Student: The target is the regulatory protein RecX from Bacteroidota: MAAASPGKGLPDDPDKIKARIMRYCAYRERAHSEVRQKLYEYGLRSEAVEELMAWLITENFLNEERYAITYAGSKFRQKQWGRIKIQQQLQQKGVSDYCINKALQEIDEDEYLATINRLIEKKMAIKADNIYEKRHKIARFLIGKGFEPEKVWQQIRTVLP

The starting binder is a nanobody, numbered sequentially along its chain: QVQLVESGGGLVQAGGSLRLSCAASGSGSLIYAVGWYRQAPGKQRELVAVIPTGEPPYYADSVEGRSTISSDNAKNTVYLQLSSLKPEDTAVYYCNAQGFDLSDWDREPSYWGQGTQVTVSS

Predicted starting complex, target first:
């Protein structure tokens, strides 16, 4: 591993840098881009950064698929984001299409549709002049959370005929 | 971002028919509704028809029964078929698309084409 360029208040010992980045990864799942950025902040150069990244992956401290699955599940359960928004956010983090597709597949379809239905019911009191306007406002809300328009309308037709 | 190009306008005699086309291109937005509006000289722009993604179309009262909006997803094109045309249908017809900006989901851009003239002679 190439020698670190020490900064004020940052580790200058390669073993201390490795221990610190291992703790960073252990705290929660991390994107490759997050870990790279952290290593640059420690003062490492690109060669040393990629060498340590490879080691972290090999030792299973860092796993893109595991990150993507955790991220997708968390955003769906905690933020009630649909797959379109989750996919776009993971793409912005540099996650491969393969890992994104795996992560989106892990979201249970029955839970996904149930979430859409619950959000429709939550918005049932929205003010509108007619049923068409009400359905449109509800659809816009769900599509804005990243749910697929086709699925949104299918569920609206069921819940609010 | 998204660009809309209308075509199919022209001069037609009363009782005739026209099919307007709206071809969409570009990226960066999740489009959830496409529609047609029209504006006659000295009048405000008014809705003609809208087709939400995955939902049956909605028509303004003034054209219900005389118009059909449809989409061809393979060609990224939305059509407005007008029949039994009247002189009062004379207007510039505009295509409109509504979406969410994929890079900033708080933004809801609205896209407009250049318009195509429909003139109905008596």
């Amino acid at each position: 591993m190439a020698a670190a360029s020490p900064g004020k208040g940052l580790p200058d010992d390669p073993d201390k840098i490795k221990a610190r980045i291992m703790r960073y990864c252990a705290y929660r799942e991390r994107a490759h881009s997050e870990v790279r950025q952290k290593l640059y902040e420690y003062g490492l150069r690109s060669e040393a950064v990629e060498e340590l990244m490879a080691w972290l992956i090999t030792e299973n401290f860092l796993n893109e698929e595991r990150y993507a699955i955790t991220y997708a599940g968390s955003k769906f359960r905690q933020k009630q984001w649909g797959r379109i928004k989750i996919q776009q956010q993971l793409q912005q983090k540099g996650v491969s299409d393969y890992c994104i597709n795996k992560a989106l597949q892990e979201i249970d379809e029955d839970e996904y549709l149930a979430t859409i239905n619950r959000l429709i019911e939550k918005k049932m009191a929205i003010k509108a002049d007619n049923i068409y306007e009400k359905r449109h406002k509800i659809a816009r809300f769900l599509i804005g959370k990243g749910f697929e328009p086709e699925k949104v309308w299918q569920q609206i037709r069921t819940v609010l005929p | 971002q998204v660009q809309l190009v209308e075509s199919g306008g022209g001069l037609v005699q009363a009782g005739g028919s026209l099919r307007l086309s709206c071809a969409a291109s570009g990226s960066g937005s999740l489009i959830y509704a496409v529609g047609w509006y029209r504006q006659a000289p000295g009048k405000q722009r008014e809705l003609v028809a809208v087709i939400p993604t995955g939902e049956p179309p909605y028509y303004a009262d003034s054209v219900e029964g005389r118009s059909t909006i449809s989409s061809d997803n393979a060609k990224n094109t939305v059509y407005l078929q007008l029949s039994s045309l009247k002189p009062e249908d004379t207007a510039v017809y505009y295509c409109n698309a509504q979406g969410f900006d994929l890079s900033d989901w708080d933004r809801e851009p609205s896209y407009w084409g250049q318009g195509t003239q429909v003139t109905v002679s008596s």

Tutor: Every structure and outcome here reflects how a prediction model sees the interface, and none is a laboratory measurement.

Student: Is G54K/E55L in the binder a gain-of-affinity change?

Tutor: No, predicted affinity falls sharply. In the starting design, our reference, the backbone of Gly54 in CDR2 hydrogen-bonds to the target's Arg157, while Glu55 forms salt bridges with its Arg135 and Arg157 and touches Trp153. The mutant cannot be placed reliably. Losing a negative charge and adding a positive one near arginines may be unfavorable, but neither swap can be blamed alone.

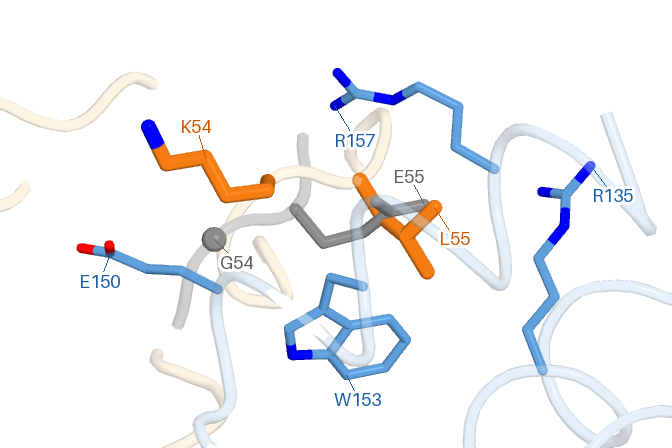
G54K/E55L near the target's Arg135, Glu150, Trp153 and Arg157, with old side chains gray, new ones orange and target residues blue. Throughout, dashed lines are the polar contacts of just the one model drawn; the description keeps to bonds found in a majority of the models.

Student: What happens to binding when the binder carries L30I/E55W?

Tutor: It is predicted to stay about level, so the reference stands. In CDR1, Ile30 keeps leucine's contact with the target's Ile84 and adds Pro149. Trp55 gives up both salt bridges and lies against the target's Trp153 and Arg157. Those bridges seem dispensable, although the new contacts could be compensating.

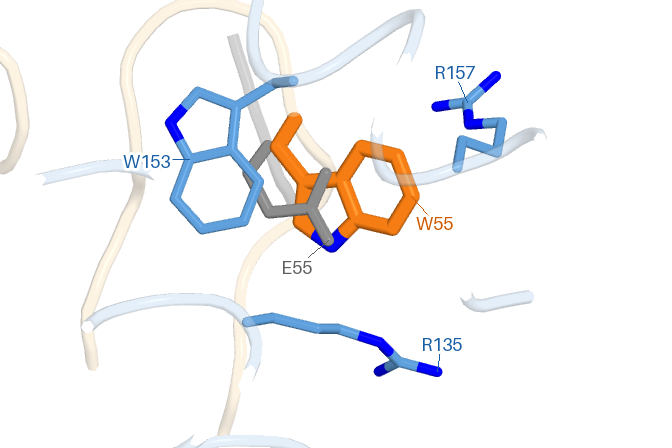
E55W with the target's Arg135, Trp153 and Arg157.

Student: Can G54M/P56N be regarded as beneficial for engaging the target?

Tutor: No, it looks inconsequential in the predictions. Met54 trades the backbone bond to the target's Arg157 for contact with Glu150. Pro56 only grazed Arg157, and Asn56 finds no consistent partner. The binder's Glu108 also loses its packing against the target's Arg140. We keep neither swap.

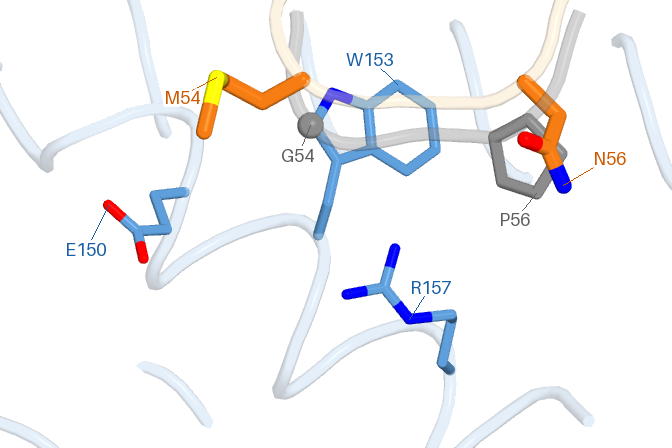
G54M/P56N with the target's Glu150, Trp153 and Arg157.

Student: Is the Y32V mutant a weaker or stronger partner?

Tutor: Weaker, the model suggests. Tyr32 in CDR1 rests against the target's Arg140 and Ile143, whereas valine reaches only Ile143. The binder's Glu108 loses its packing with Arg140 too. A short branched side chain probably cannot cover the surface that tyrosine does.

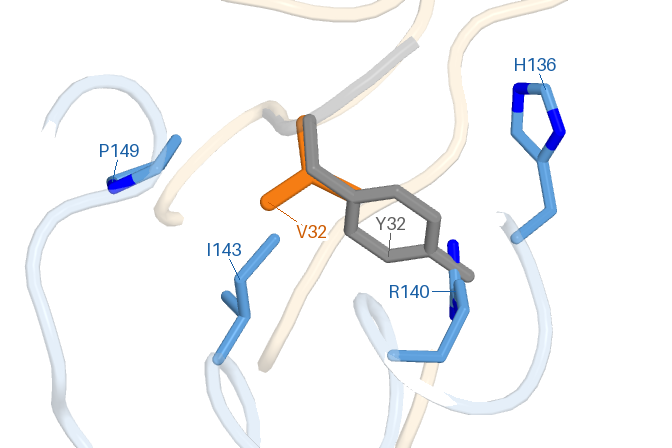
Y32V with the target's His136, Arg140, Ile143 and Pro149.

Student: Suppose someone swapped in L30Y/P52Y. Would that be an upgrade?

Tutor: No, a large predicted downgrade. Leu30 touched the target's Ile84, and Pro52 in CDR2 sat against its Trp153. With both tyrosines, no dependable binding arrangement emerges. The bulky rings may crowd the interface, though we cannot tell which matters more.

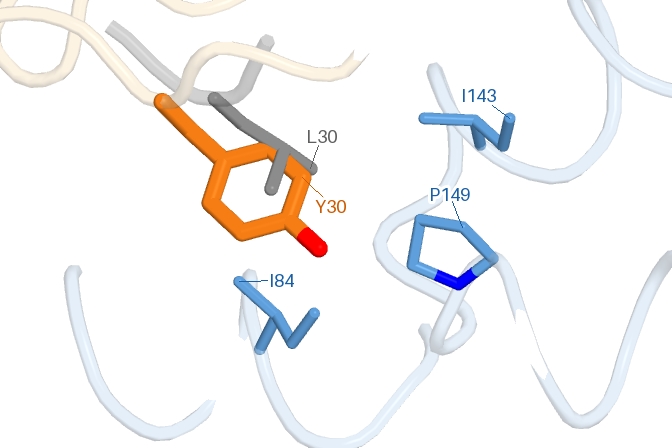
L30Y with the target's Ile84, Ile143 and Pro149.

Student: Does Y58N gain affinity?

Tutor: No, computed affinity is essentially unchanged. Asn58 in CDR2 keeps tyrosine's contact with the target's Tyr132 and adds a hydrogen bond to it. The binder's Tyr32 gains a hydrogen bond to the target's Arg140, while Glu108 loses packing there. Extra hydrogen bonds need not help, since polar groups must shed water to form them. The reference stays.

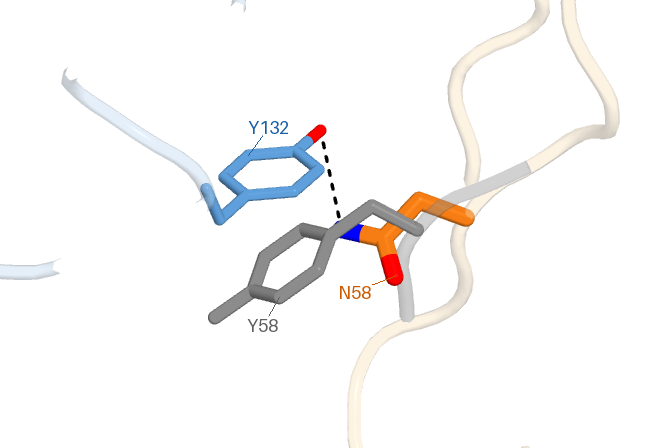
Y58N beside the target's Tyr132.

Student: What happens to binding with Y58H/S103N?

Tutor: It is predicted to improve, and this mutant becomes the reference. His58 meets the target's Tyr132, as tyrosine did. In CDR3, Ser103 brushed the target's Gln92, and Asn103 brushes both Gln88 and Gln92. Such small contact changes do not explain the gain, and neither swap can take the credit alone.

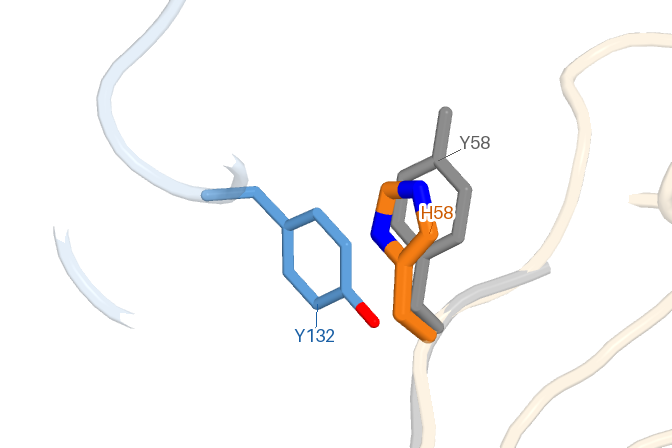
Y58H beside the target's Tyr132.

Student: Can T53Y be considered beneficial?

Tutor: No, it is predicted to be detrimental. Like threonine, Tyr53 in CDR2 touches the target's Pro149 and hydrogen-bonds to Trp153 through its backbone. Over in CDR3, however, Leu102 loses its backbone bond to the target's Gln88. Accommodating the large ring may shift the binder slightly.

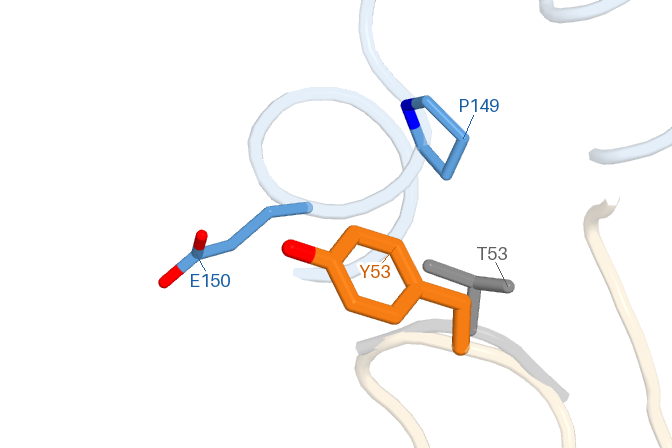
T53Y with the target's Pro149 and Glu150.

Student: Is the P52I mutant a weaker or stronger partner?

Tutor: Much weaker, by the prediction. Pro52 nestled against the target's Trp153, but isoleucine only skims that residue and His136. The binder also loses the contact from His58 to the target's Tyr132 and the backbone bond from Leu102 to Gln88. Proline's compact, rigid ring may hold CDR2 in a shape that seats the whole binder.

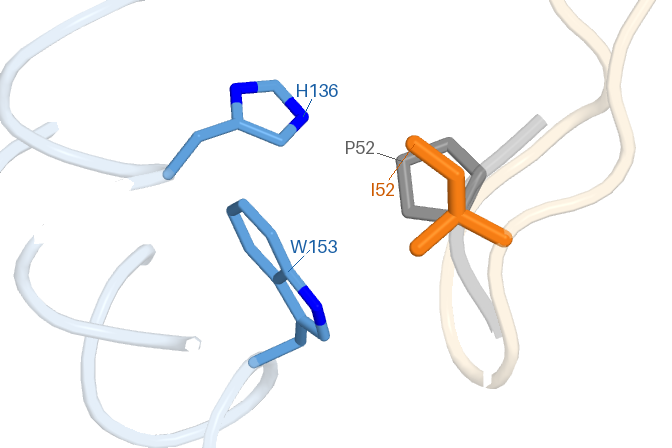
P52I with the target's His136 and Trp153.

Student: Would swapping in Y32F be an upgrade?

Tutor: No, a predicted downgrade. In the current reference Tyr32 lies against the target's Ile143, and Phe32 touches both Ile143 and Arg140, so the contacts do not account for the loss. The only chemical difference is the hydroxyl, which may be useful beside a polar neighbor like arginine.

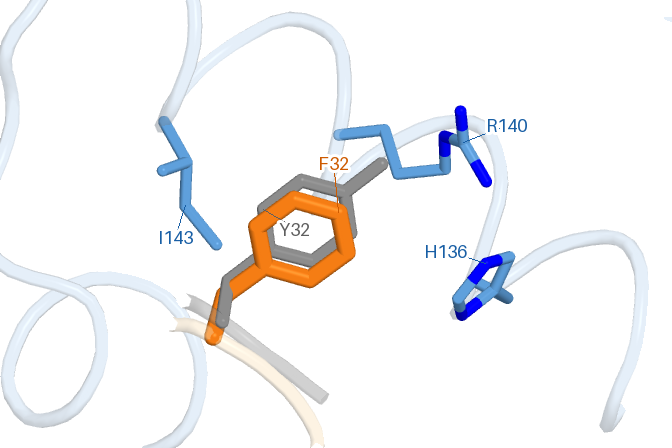
Y32F with the target's His136, Arg140 and Ile143.

Student: Is T53V a gain-of-affinity swap?

Tutor: No, modelled affinity stays about the same, and we retain threonine. Valine preserves the contact with the target's Pro149 and the backbone bond to Trp153. It has nearly threonine's shape without the hydroxyl, so, given the result with tyrosine, size seems to matter more than polarity here.

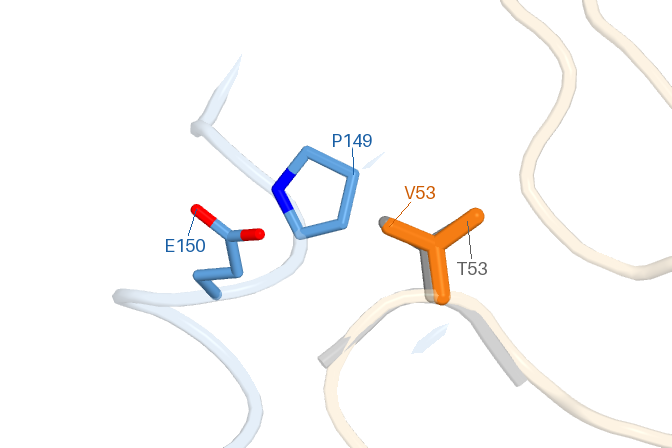
T53V with the target's Pro149 and Glu150.

Student: What happens to binding when the binder carries Y32D?

Tutor: It is predicted to deteriorate badly. Asp32 still touches the target's Ile143 and even forms a salt bridge with Arg140. That charge pair apparently cannot replace tyrosine's broad ring, and a carboxylate beside a hydrophobic isoleucine may be costly to strip of water.

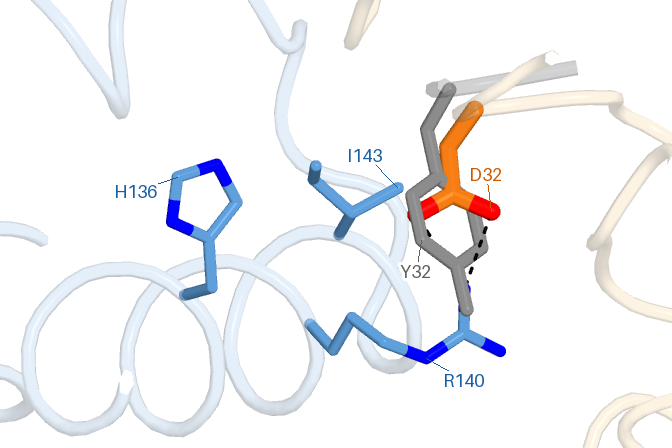
Y32D with the target's His136, Arg140 and Ile143.

Student: Can L102F be regarded as beneficial?

Tutor: Yes, the model finds it beneficial, and it joins the reference. Leu102 in CDR3 made a backbone hydrogen bond to the target's Gln88. Phe102 instead lies against Gln88 and bonds to Gln92 through its backbone, while the binder's Leu30 gains contact with the target's Ile143. A flat ring may cover the glutamine side chain better than leucine can.

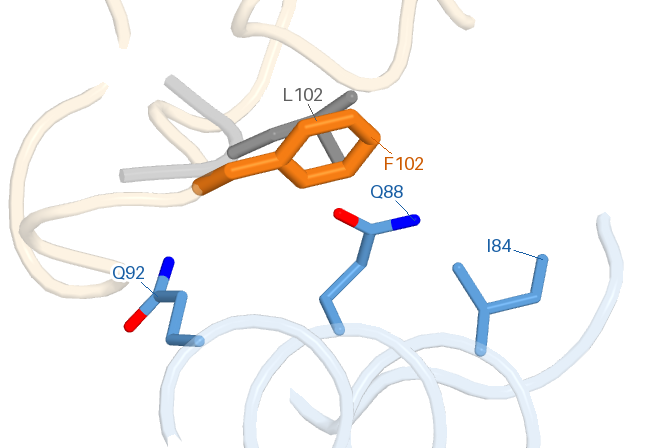
L102F with the target's Ile84, Gln88 and Gln92.

Student: Is the Y32R/F100L mutant a weaker or stronger partner?

Tutor: Far weaker, the prediction says. Tyr32 and CDR3's Phe100 both covered the target's Arg140 and Ile143, with Phe100 also reaching Gly144. The model cannot settle the mutant on the target. Removing two rings from one patch while putting a positive charge near Arg140 is a plausible cause, but the effects cannot be separated.

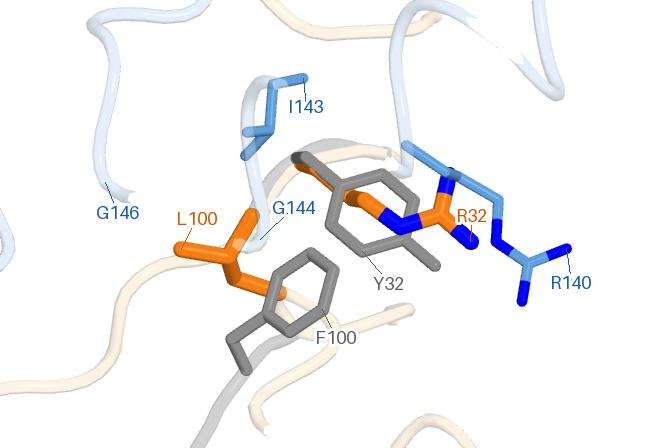
Y32R/F100L laid onto the earlier design's pose, with the target's Arg140, Ile143, Gly144 and Gly146.

Student: Suppose someone swapped in Y32D/W105S. Would that be an upgrade?

Tutor: No, a steep predicted downgrade, with no trustworthy placement of the binder. Besides losing Tyr32 from the target's Arg140 and Ile143, it loses CDR3's Trp105, which spanned the target's Ile84, Lys85, Gly144 and Gly146. Serine could hardly cover that area. Still, Y32D was already very damaging alone, so the tryptophan's share is uncertain.

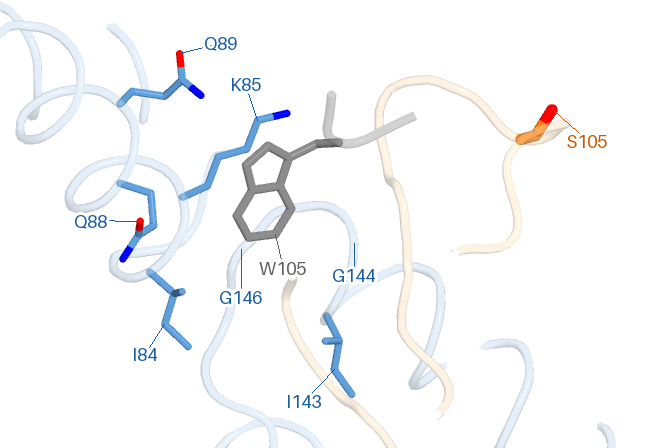
W105S laid onto the earlier design's pose, with the target's Ile84, Lys85, Gly144 and Gly146.

Student: Does G54S gain affinity?

Tutor: No, it reduces predicted affinity. Ser54 touches the target's Glu150 in place of glycine's backbone bond to Arg157, and the binder's Pro52 picks up the target's His136. Methionine made the same trade at position 54 without a net loss, albeit alongside P56N, so these contacts leave the decline unexplained.

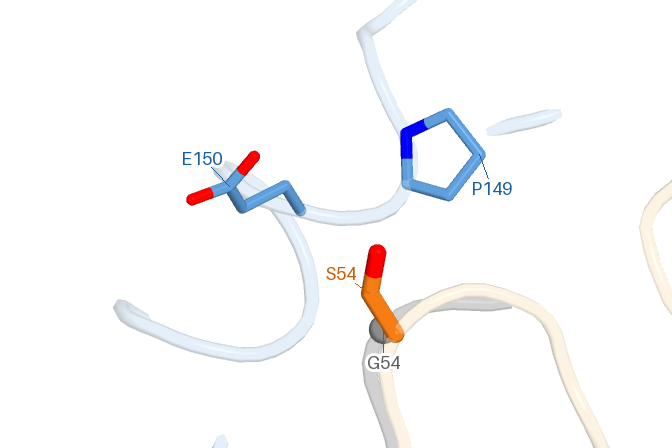
G54S with the target's Pro149 and Glu150.

Student: What happens to binding with E55G?

Tutor: It is predicted to improve, so Gly55 enters the reference. Glu55 touched the target's Trp153 and formed a salt bridge with Arg157. Glycine has only slight contact with Trp153, and Gly54's bond to Arg157 disappears too. In exchange, the binder's Pro52 and Pro56 settle against Trp153, and its Tyr32 reaches the target's His136. Glycine's small size and flexibility may let CDR2 fit more snugly.

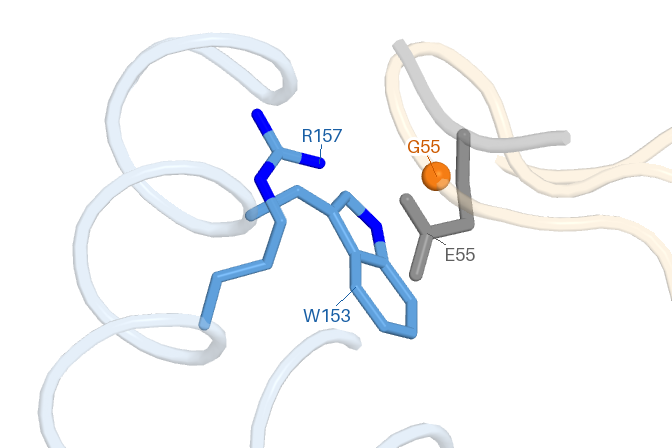
E55G with the target's Trp153 and Arg157.

Student: Can F100S be considered beneficial?

Tutor: No, it is strongly detrimental in the predictions. Phe100 covered the target's Arg140, Ile143 and Gly144, whereas serine just grazes Gly144. The binder's Phe102 also loses its backbone bond to the target's Gln92. Hydrogen bonds appear from the binder's Tyr32 to Arg140 and from Gly54 to Arg157, but they seem poor compensation for the missing ring.

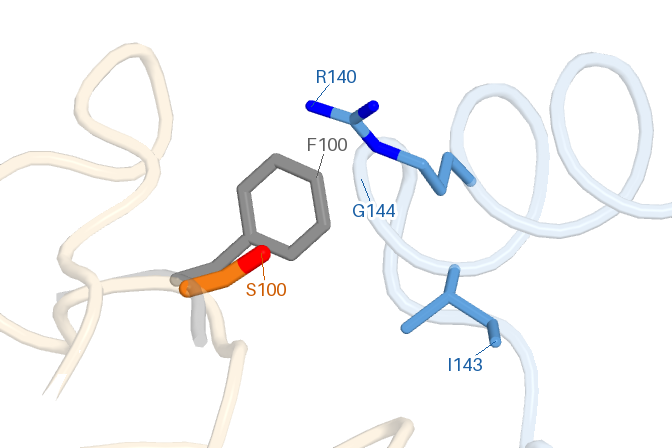
F100S with the target's Arg140, Ile143 and Gly144.

Student: Which design comes out best overall?

Tutor: The one carrying E55G/Y58H/L102F/S103N. It is predicted to bind far better than the starting nanobody, with a confidently modelled interface.

Its sequence is: QVQLVESGGGLVQAGGSLRLSCAASGSGSLIYAVGWYRQAPGKQRELVAVIPTGGPPHYADSVEGRSTISSDNAKNTVYLQLSSLKPEDTAVYYCNAQGFDFNDWDREPSYWGQGTQVTVSS

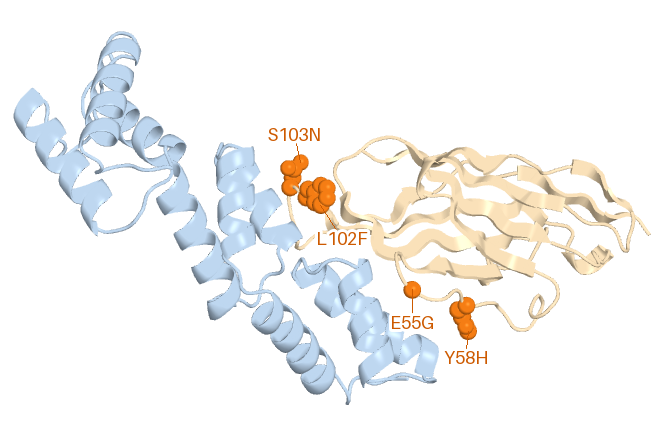
The whole final complex, with the target pale blue, the binder pale orange and side chains that differ from the start as orange spheres.

Student: So what does this target want from a binder?

Tutor: The predictions favor aromatic cover over the target's Arg140, Ile143 and Gly144, from the binder's Phe100 and Tyr32. At position 32, even phenylalanine falls short. Trp105 spans the neighboring target surface at Ile84, Lys85 and Gly146, and Leu30 meets Ile84, Ile143 and Pro149, though neither binder position was changed alone. Phenylalanine is preferred to leucine at 102, against the target's Gln88.

Around the target's Trp153, they favor a compact CDR2: proline at 52, a small threonine or valine at 53, and glycines at 54 and 55, with Pro56 close against the tryptophan. His58 by the target's Tyr132 and Asn103, which ends up hydrogen-bonded to its Gln92, are supported as a pair. The Glu108 salt bridge to the target's Arg140 persists, but its value is untested.

The predictions argue against replacing Pro52, putting a large ring at 53, or trading the aromatics at 32 and 100 for small or charged residues. On this surface, they generally favor close fit over an extra salt bridge or hydrogen bond.